# Substitutions at the interface of a nanobody with a CoA-binding domain protein

## The starting design

The target was a CoA-binding domain protein from Anaeramoeba flamelloides, possibly a single domain of it, and the binder was a 115-residue nanobody (VHH). All structures here were modeled, so every effect on binding is a prediction and not a measurement.

Target sequence: MMNIINKKFTYAVIGASNNIKKYGYKIVKDLVQSGFNVVPINPHEQQVQNLQAYQTIKQINKKIDVVVFVVPPKVTTKILPQLKEQNITKAWMQPGSESEEAIKYCEENEIKCMHDACIMIERLK

Starting nanobody: QVQLVESGGGLVQAGGSLRLSCAASGFTFSDQAFAWYRQAPGKEREWVAAILWDPGITKYADSVKGRFTISRDNAKNTVYLQMNSLKPEDTAVYYCYVTRRGSYWGQGTQVTVSA

Predicted structure:
């Protein structure tokens, strides 16, 4: 469990947002303020909270250690194959981003998958 | 620069209550999540509870769930731990914790629960 939380890791946040009411905003803000390396993924923004944003994880030309999902379950499932393509072996599905299908995909493709836990809480443990 | 100062510990009989306080300074309090940890003699420090900067979101270790309540007062830059129905097993030094770029701990406050 705790080997997914490491301040030396780079976290791509799917569903990152500038909308203060969304968890995608809260997750990026929390991780950045706590000293984590964060790359926001948002299909419609060039910047999220003063960080360069990318439309997909495939566009990032540096190593991504963990993908954090803050999106509806169908979006999580649609994006997961990109992790395999990019040799990313760690995924964190925020509560509400997971599904049995998504979890099964991770198991079948050697992706360590966290679910049913909030990263903002677990990083304090 | 970051300071966390715990208070409110003491000696209490089993079944009693204590409220711990953690006064924070040196950073923007309202933007930070906090945790309480405790360390009993001869044991590793263990997580007890956490509160996010959205104060409606909290989490507790199973051993304290239902008995302890973490809260915060952003106007006073203070995090609290209300401890009810105390047991001898709750005897420990209690620490306030925040992580920013580094990990920051308070000095701790001793809680001793007598049988």

Residues are numbered sequentially along each chain, not by an antibody scheme. The nanobody lay across two helical stretches of the target. Along the first, binder Ile57 met target Tyr23, Trp53 rested against Lys26 and Lys29, and Asp54 and Asp31 formed salt bridges with Lys26 and Lys29, respectively. Along the second, binder Leu52, Lys59 and Tyr97 covered a hydrophobic patch made of Met120, Ile121 and Leu124. Framework residues Tyr37 and Trp47 contacted the target's terminal Lys125, while CDR3 hydrogen-bonded to the loop residues Lys7 and Gly35.

## CDR1 and CDR3 near target Gln33 and Lys7

The first mutant combined D31H, Q32T and K59I. Besides its salt bridge, binder Asp31 made a backbone hydrogen bond to target Gln33, which Gln32 grazed; Lys59 lay against Ile121. What these substitutions did to predicted binding was weaken it greatly. No reliable pose emerged. Losing the charge opposite Lys29 may have contributed, but the three changes could not be separated.

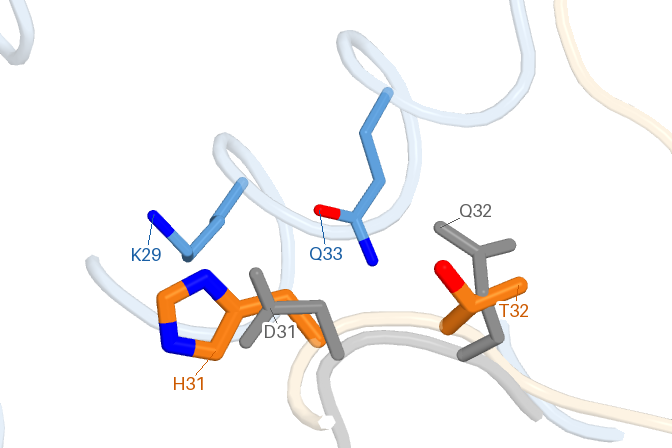
D31H and Q32T near Lys29 and Gln33, with old side chains in gray, new ones in orange and target residues in blue. Here and below, any dashes link polar atoms that lie close in one sampled model; a bond that most other predictions lack is treated as absent in the text.

The next mutant carried K59F, R100H and G102E. Binder Lys59 contacted target Ile121, the backbone of Arg100 bonded to Lys7 and Gly35, and Gly102 only brushed Lys7. The predicted effect was weaker binding than that of the current lead, still the starting design. Phe59 kept the Ile121 contact and Glu102 stayed marginal, but His100 lost the backbone bonds and just reached Gln33, suggesting that CDR3 had shifted.

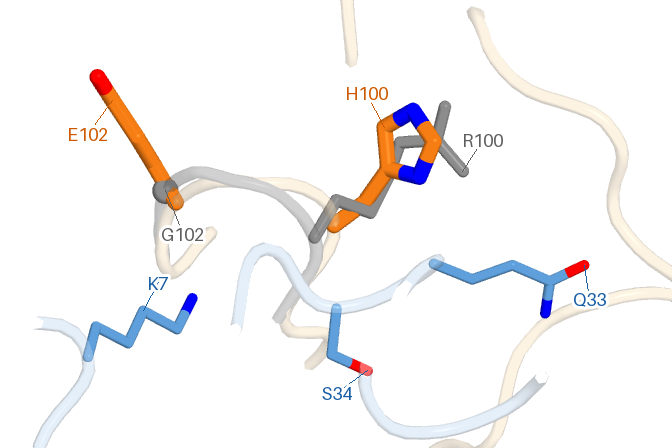
R100H and G102E beside target Lys7, Gln33 and Ser34.

D31N alone replaced the binder carboxylate facing target Lys29 with a neutral amide of similar size. With D31N, the nanobody was expected to bind less tightly. Asn31 hydrogen-bonded to Lys29 and still touched Gln33, and binder Ala33 gained contact with Leu124. The salt bridge and the backbone bond to Gln33 were both gone, however, and either loss could have accounted for the decline.

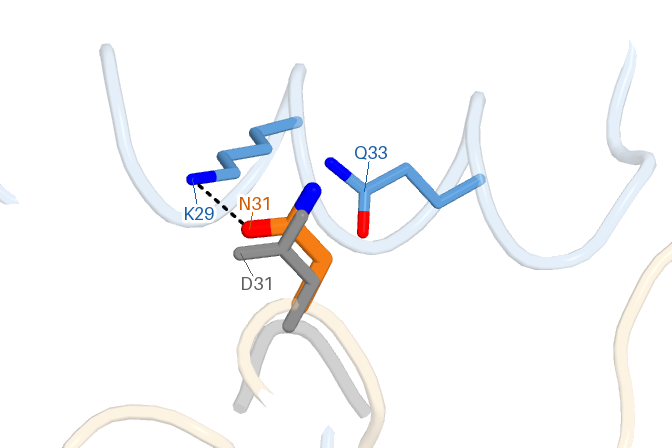
D31N facing target Lys29 and Gln33.

T99V exchanged a hydroxyl for a methyl group in CDR3, where Thr99 had hydrogen-bonded to target Lys7. This mutant was a predicted hit comparable to the current lead and was not carried forward. Val99 lay against target Ser34 and bonded to it through the backbone, while the Asp54 salt bridge to Lys26 and the Arg100 bond to Lys7 disappeared. The new contacts may have offset those losses.

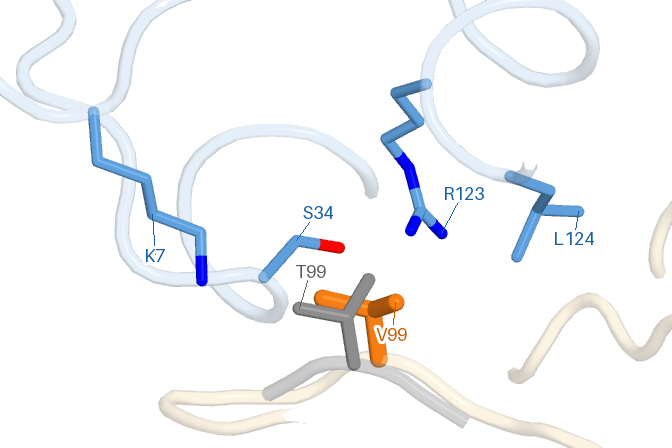
T99V among target Lys7, Ser34, Arg123 and Leu124.

R100S put a small polar side chain in place of the binder arginine whose backbone held target Lys7 and Gly35. Next to the current lead, the R100S mutant was predicted to bind far worse. It could not be placed with confidence. Since the bonds of Arg100 came from its main chain, the contacts did not explain this; an effect on loop shape was one possibility.

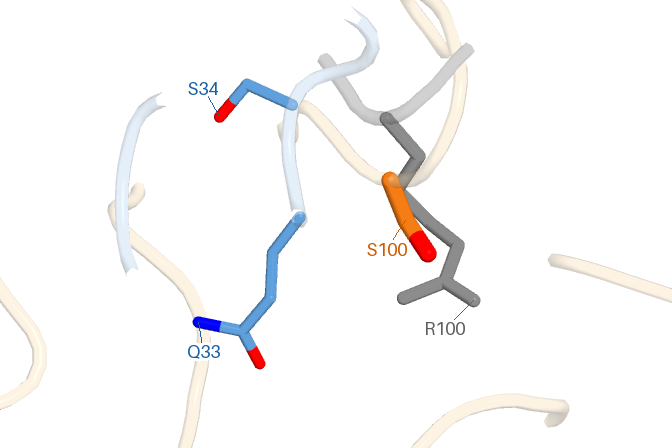
R100S near target Gln33 and Ser34, with the mutant overlaid on the earlier design's pose.

## The CDR loops across both target helices

F34V, I57V and R101Q were made together, one in each CDR. Binder Phe34 had slight contact with target Leu124, Ile57 rested on Tyr23, and the Arg101 backbone bonded to Lys7. What the combination did to computed binding was reduce it sharply, leaving no dependable pose. Two hydrophobic side chains had shrunk at once, which could have loosened both the interface and the nanobody's own core.

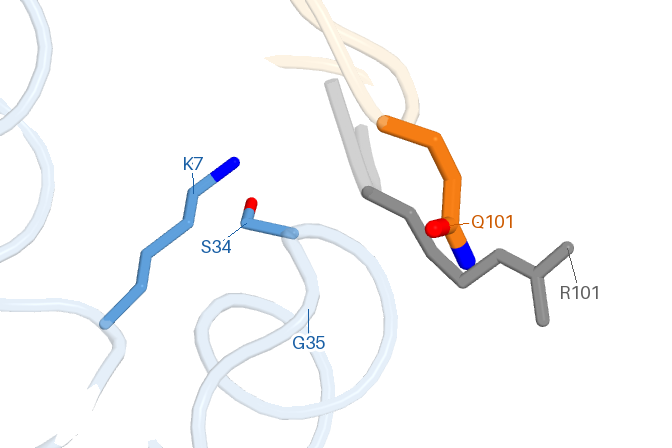
R101Q beside target Lys7, Ser34 and Gly35.

Another mutant joined D54E with R100L and R101Y. Binder Asp54 paired with target Lys26, and both arginines bonded to Lys7 through their backbones, with Arg100 also reaching Gly35. The likely effect was that modeled binding became weaker. Glu54 preserved the salt bridge and Leu100 the bond to Lys7, but the Gly35 bond was lost, and Tyr101 lay against Gly35 instead of bonding to Lys7. The reduced hydrogen bonding of CDR3 was a plausible cause.

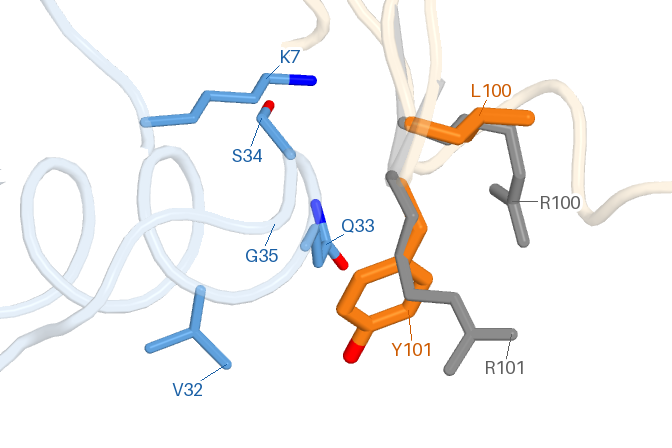
R100L and R101Y near target Lys7 and the stretch from Val32 to Gly35.

A33Y, F34Y and Y97K altered the center of the binding face. Binder Ala33 was just within reach of target Asp30, Arg123 and Leu124; Phe34 grazed Leu124, and Tyr97 sat against it. With these substitutions, the nanobody was expected to bind far less tightly. No credible complex was obtained. A bulky ring at position 33 may have crowded the helices, and lysine would be a poor partner for leucine.

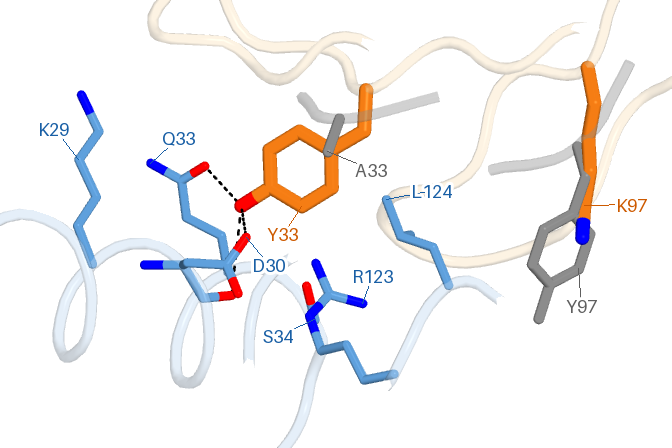
A33Y and Y97K with target Asp30, Arg123, Leu124 and neighboring residues.

The following mutant contained Q32A, F34Y and R100T. Binder Gln32 and Phe34 had only glancing contacts, with target Gln33 and Leu124 respectively, while Arg100 supplied backbone bonds to Lys7 and Gly35. It was a far weaker predicted hit than the current lead, and its placement was uncertain. Threonine resembles the serine already tried at position 100, although either CDR1 change could also have been responsible.

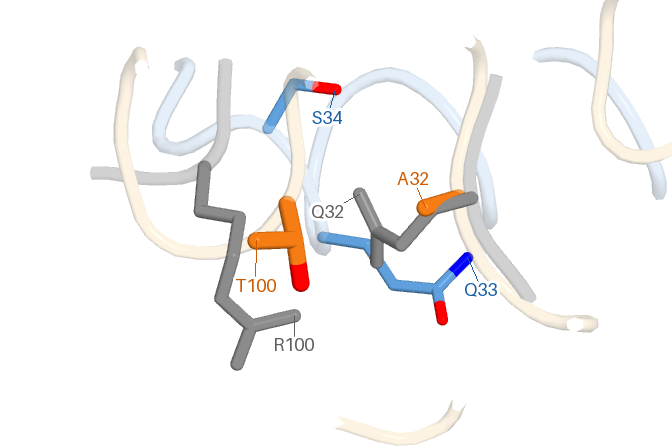
R100T and Q32A near target Gln33 and Ser34, overlaid on the earlier design's pose.

F29D introduced a charge in CDR1 at a phenylalanine that had no consistent contact with the target. Next to the current lead, this mutant bound far worse in the prediction and had no trustworthy pose. No lost target contact explained the result. A phenylalanine here commonly tucks into the nanobody core, so aspartate may have unsettled the loop carrying Asp31.

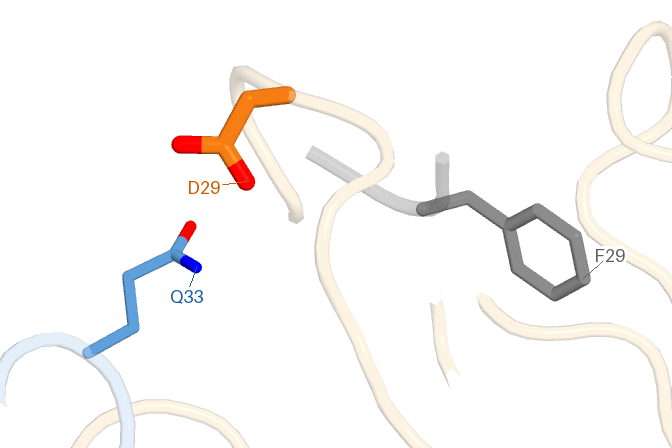
F29D and target Gln33, with the mutant superimposed on the earlier design's pose.

I57V was then tested alone, shortening the CDR2 side chain that met target Tyr23 by one carbon. What I57V did to predicted binding was weaken it severely. The mutant had no well-defined pose. Isoleucine's extra reach may have been needed against the aromatic ring, though the effect was large for so small a change. This substitution could by itself have accounted for the earlier triple mutant containing it.

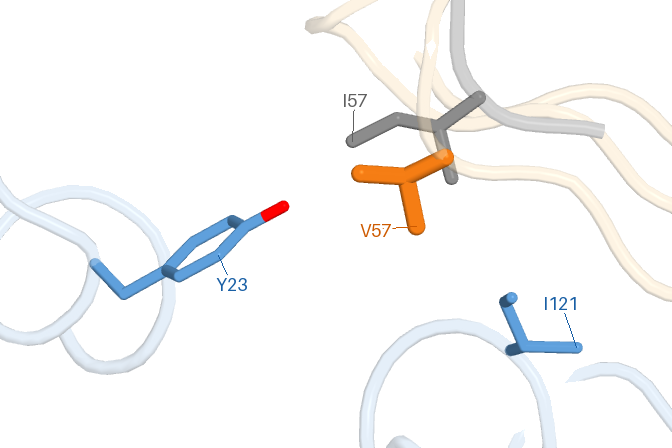
I57V beside target Tyr23 and Ile121.

Q32K, A33D and R100Y came next. Binder Gln32 skimmed target Gln33, Ala33 sat near Asp30, Arg123 and Leu124, and Arg100 bonded to Lys7 and Gly35. The computed effect was much weaker binding, and no convincing pose was found. The new aspartate might have been repelled by target Asp30, but position 100 had also changed.

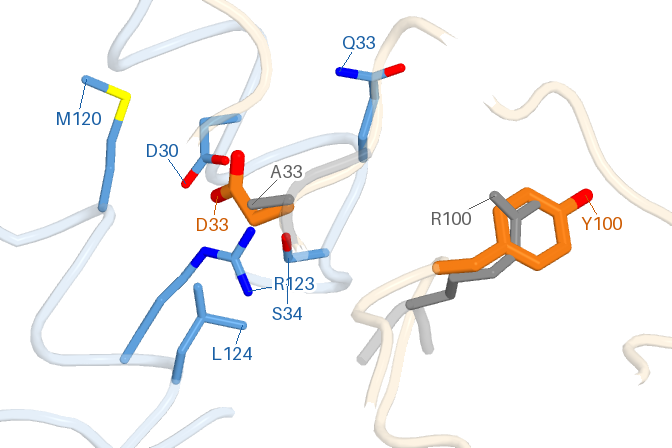
A33D and R100Y overlaid on the earlier design's pose, with target Asp30, Gln33, Arg123 and Leu124 among the residues drawn.

R101A trimmed the other CDR3 arginine, whose backbone bonded to target Lys7. With R101A, the nanobody was expected to bind about as tightly, and the starting design remained the current lead. Ala101 made the same backbone bond, which suggested that the long charged side chain added little.

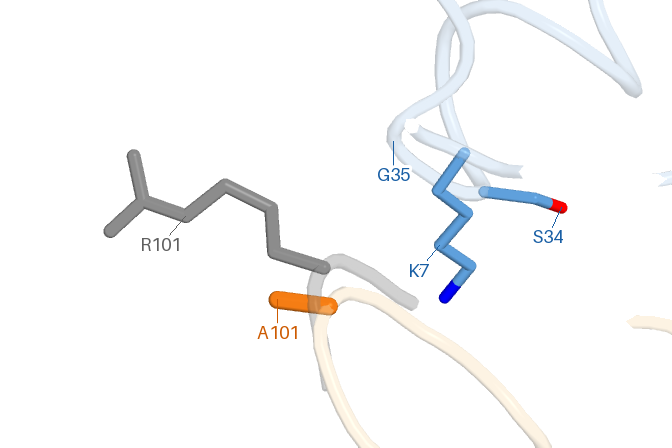
R101A near target Lys7, Ser34 and Gly35.

## The central binding face and adjoining loops

D31I, A33N and L52I were introduced together. Binder Asp31 engaged target Lys29 and Gln33, Ala33 lightly touched Asp30, Arg123 and Leu124, and Leu52 covered Met120 and Ile121. This mutant was a stronger predicted hit and became the current lead. Ile31 gave up the salt bridge but kept the backbone bond to Gln33, Asn33 hydrogen-bonded to Asp30, and Ile52 retained both hydrophobic partners. In CDR3, Arg101 gained contact with Gly35 and Thr99 lost its bond to Lys7. A neutral amide donor suits a carboxylate, so Asn33 may have helped offset the lost salt bridge, but its contribution was not isolated.

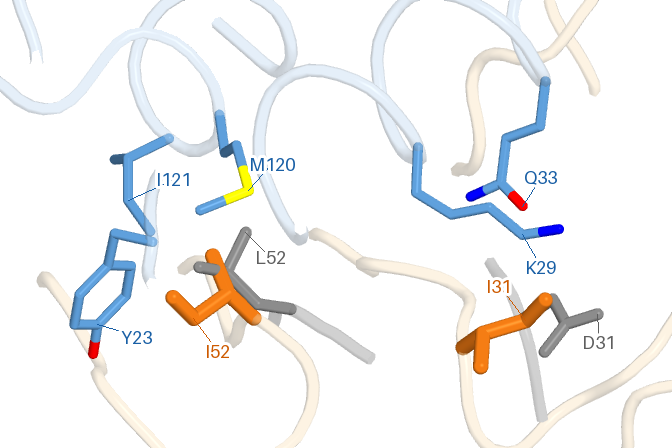
L52I and D31I with target Tyr23, Lys29, Gln33, Met120 and Ile121.

R100G removed the side chain at binder position 100, where the backbone now bonded only to target Lys7. Next to the current lead, the R100G mutant was predicted to bind better, and it was carried forward. Gly100 kept the Lys7 bond. Binder Asn33 and Ala50 gained contact with Leu124 and Trp53 formed a hydrogen bond to Asp30, although Ile52 lost Ile121. Glycine permits backbone angles that serine and larger residues resist, which may have let the nanobody settle against the helices. The earlier replacements here had been made in the starting design, however, so the comparison was indirect.

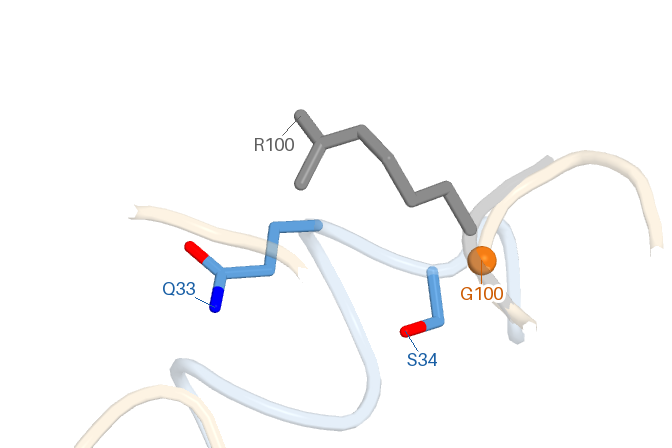
R100G near target Gln33 and Ser34.

A50R placed a long, charged side chain at the base of CDR2, where Ala50 contacted target Ile121 and Leu124. What A50R did to computed binding was weaken it greatly. The complex could not be modeled with confidence. A hydrophobic site within reach of a single methyl group probably had neither room for arginine nor a way to satisfy its charge.

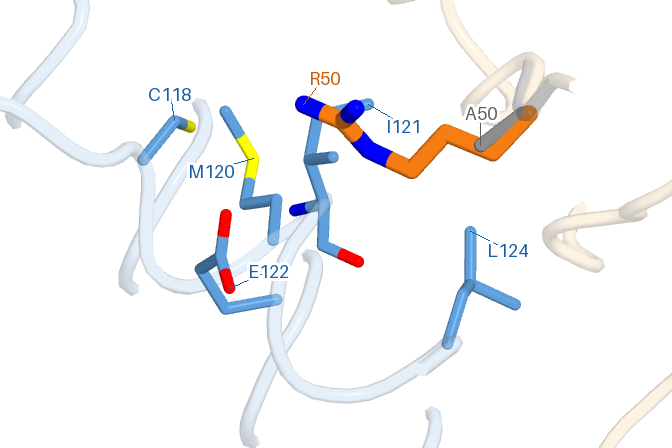
A50R overlaid on the earlier design's pose, beside target Cys118, Met120, Ile121, Glu122 and Leu124.

A further mutant combined N33P, W53Y and G100Y. Binder Asn33 and Trp53 both hydrogen-bonded to target Asp30, with Asn33 also touching Leu124 and Trp53 lying along Lys26 and Lys29; the Gly100 backbone bonded to Lys7. The predicted effect was far weaker binding, with no reliable pose. Proline cannot donate a hydrogen bond, tyrosine lacks the indole NH, and position 100 lost its flexibility. Any of these could have mattered.

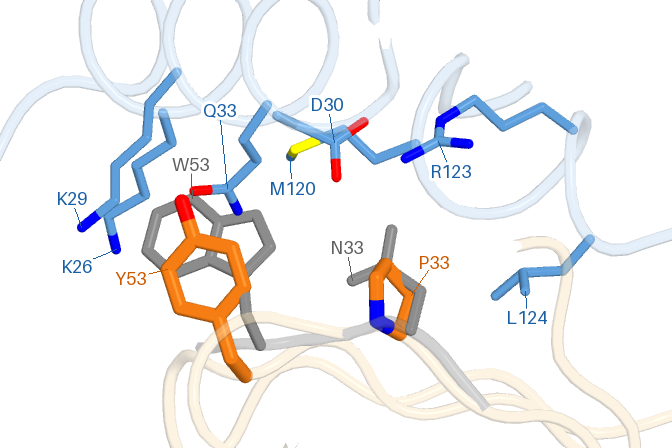
W53Y and N33P overlaid on the earlier design's pose, near target Lys26, Lys29, Asp30 and Leu124.

I51K put a charge into CDR2 at a residue that had only marginal contact with target Leu124. With I51K, the nanobody was expected to bind far less tightly, and its position on the target was unresolved. That slight contact did not explain the result. This isoleucine usually points into the nanobody fold, so lysine may have disturbed the strand presenting Ala50 and Ile52.

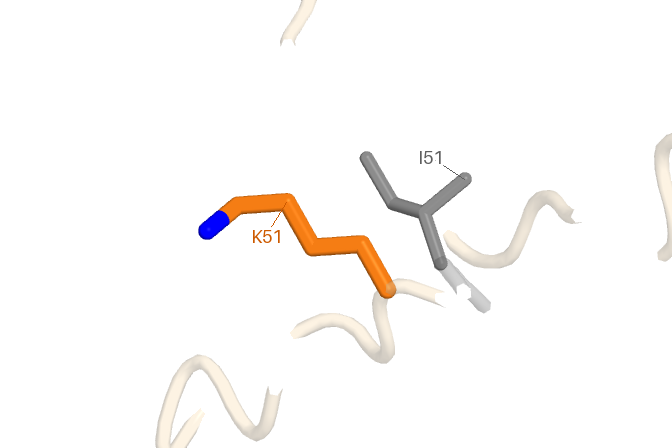
I51K, with no target residue close enough to be drawn.

## The final complex

The best design overall carried D31I, A33N, L52I and R100G. It was predicted to bind far better than the starting nanobody, although confidence in its modeled interface was only moderate.

Final nanobody: QVQLVESGGGLVQAGGSLRLSCAASGFTFSIQNFAWYRQAPGKEREWVAAIIWDPGITKYADSVKGRFTISRDNAKNTVYLQMNSLKPEDTAVYYCYVTGRGSYWGQGTQVTVSA

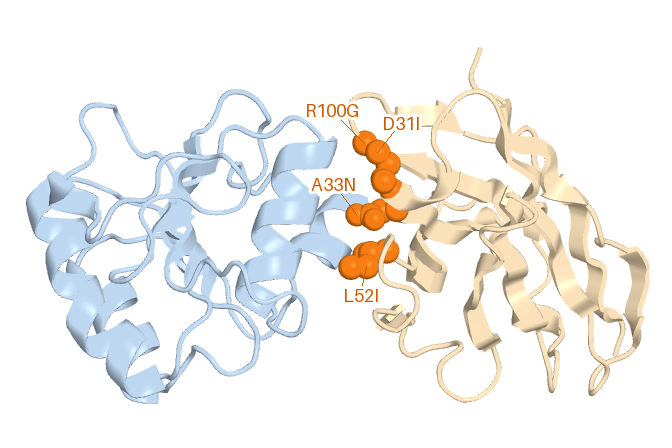
The whole final complex, with the target in pale blue, the binder in pale orange and side chains that differ from the start as orange spheres.

## What the target wants from a binder

The predictions favored close nonpolar coverage of target Met120, Ile121 and Leu124, with a small alanine at binder position 50, a branched aliphatic residue at 52 and tyrosine at 97. Isoleucine was preferred to valine at 57, against Tyr23. Framework Tyr37 and Trp47 contacted the target's terminus but were never varied.

On the other helix, the favored design offered neutral hydrogen-bond donors, Asn33 and Trp53, to target Asp30 and an acidic residue at 54 to Lys26. At position 31, it retained the backbone bond to Gln33 and dispensed with the Lys29 salt bridge, though only alongside other substitutions. At target Lys7, the predictions favored main-chain bonding from CDR3, with glycine at 100; valine at 99 and alanine at 101 were each tolerated in the starting design.

The predictions argued against a large charged residue at 50, serine at 100, and charges at the probably inward-facing positions 29 and 51. Tyrosine, aspartate and proline at 33 also appeared only in mutants with much weaker predicted binding, but none was tested alone.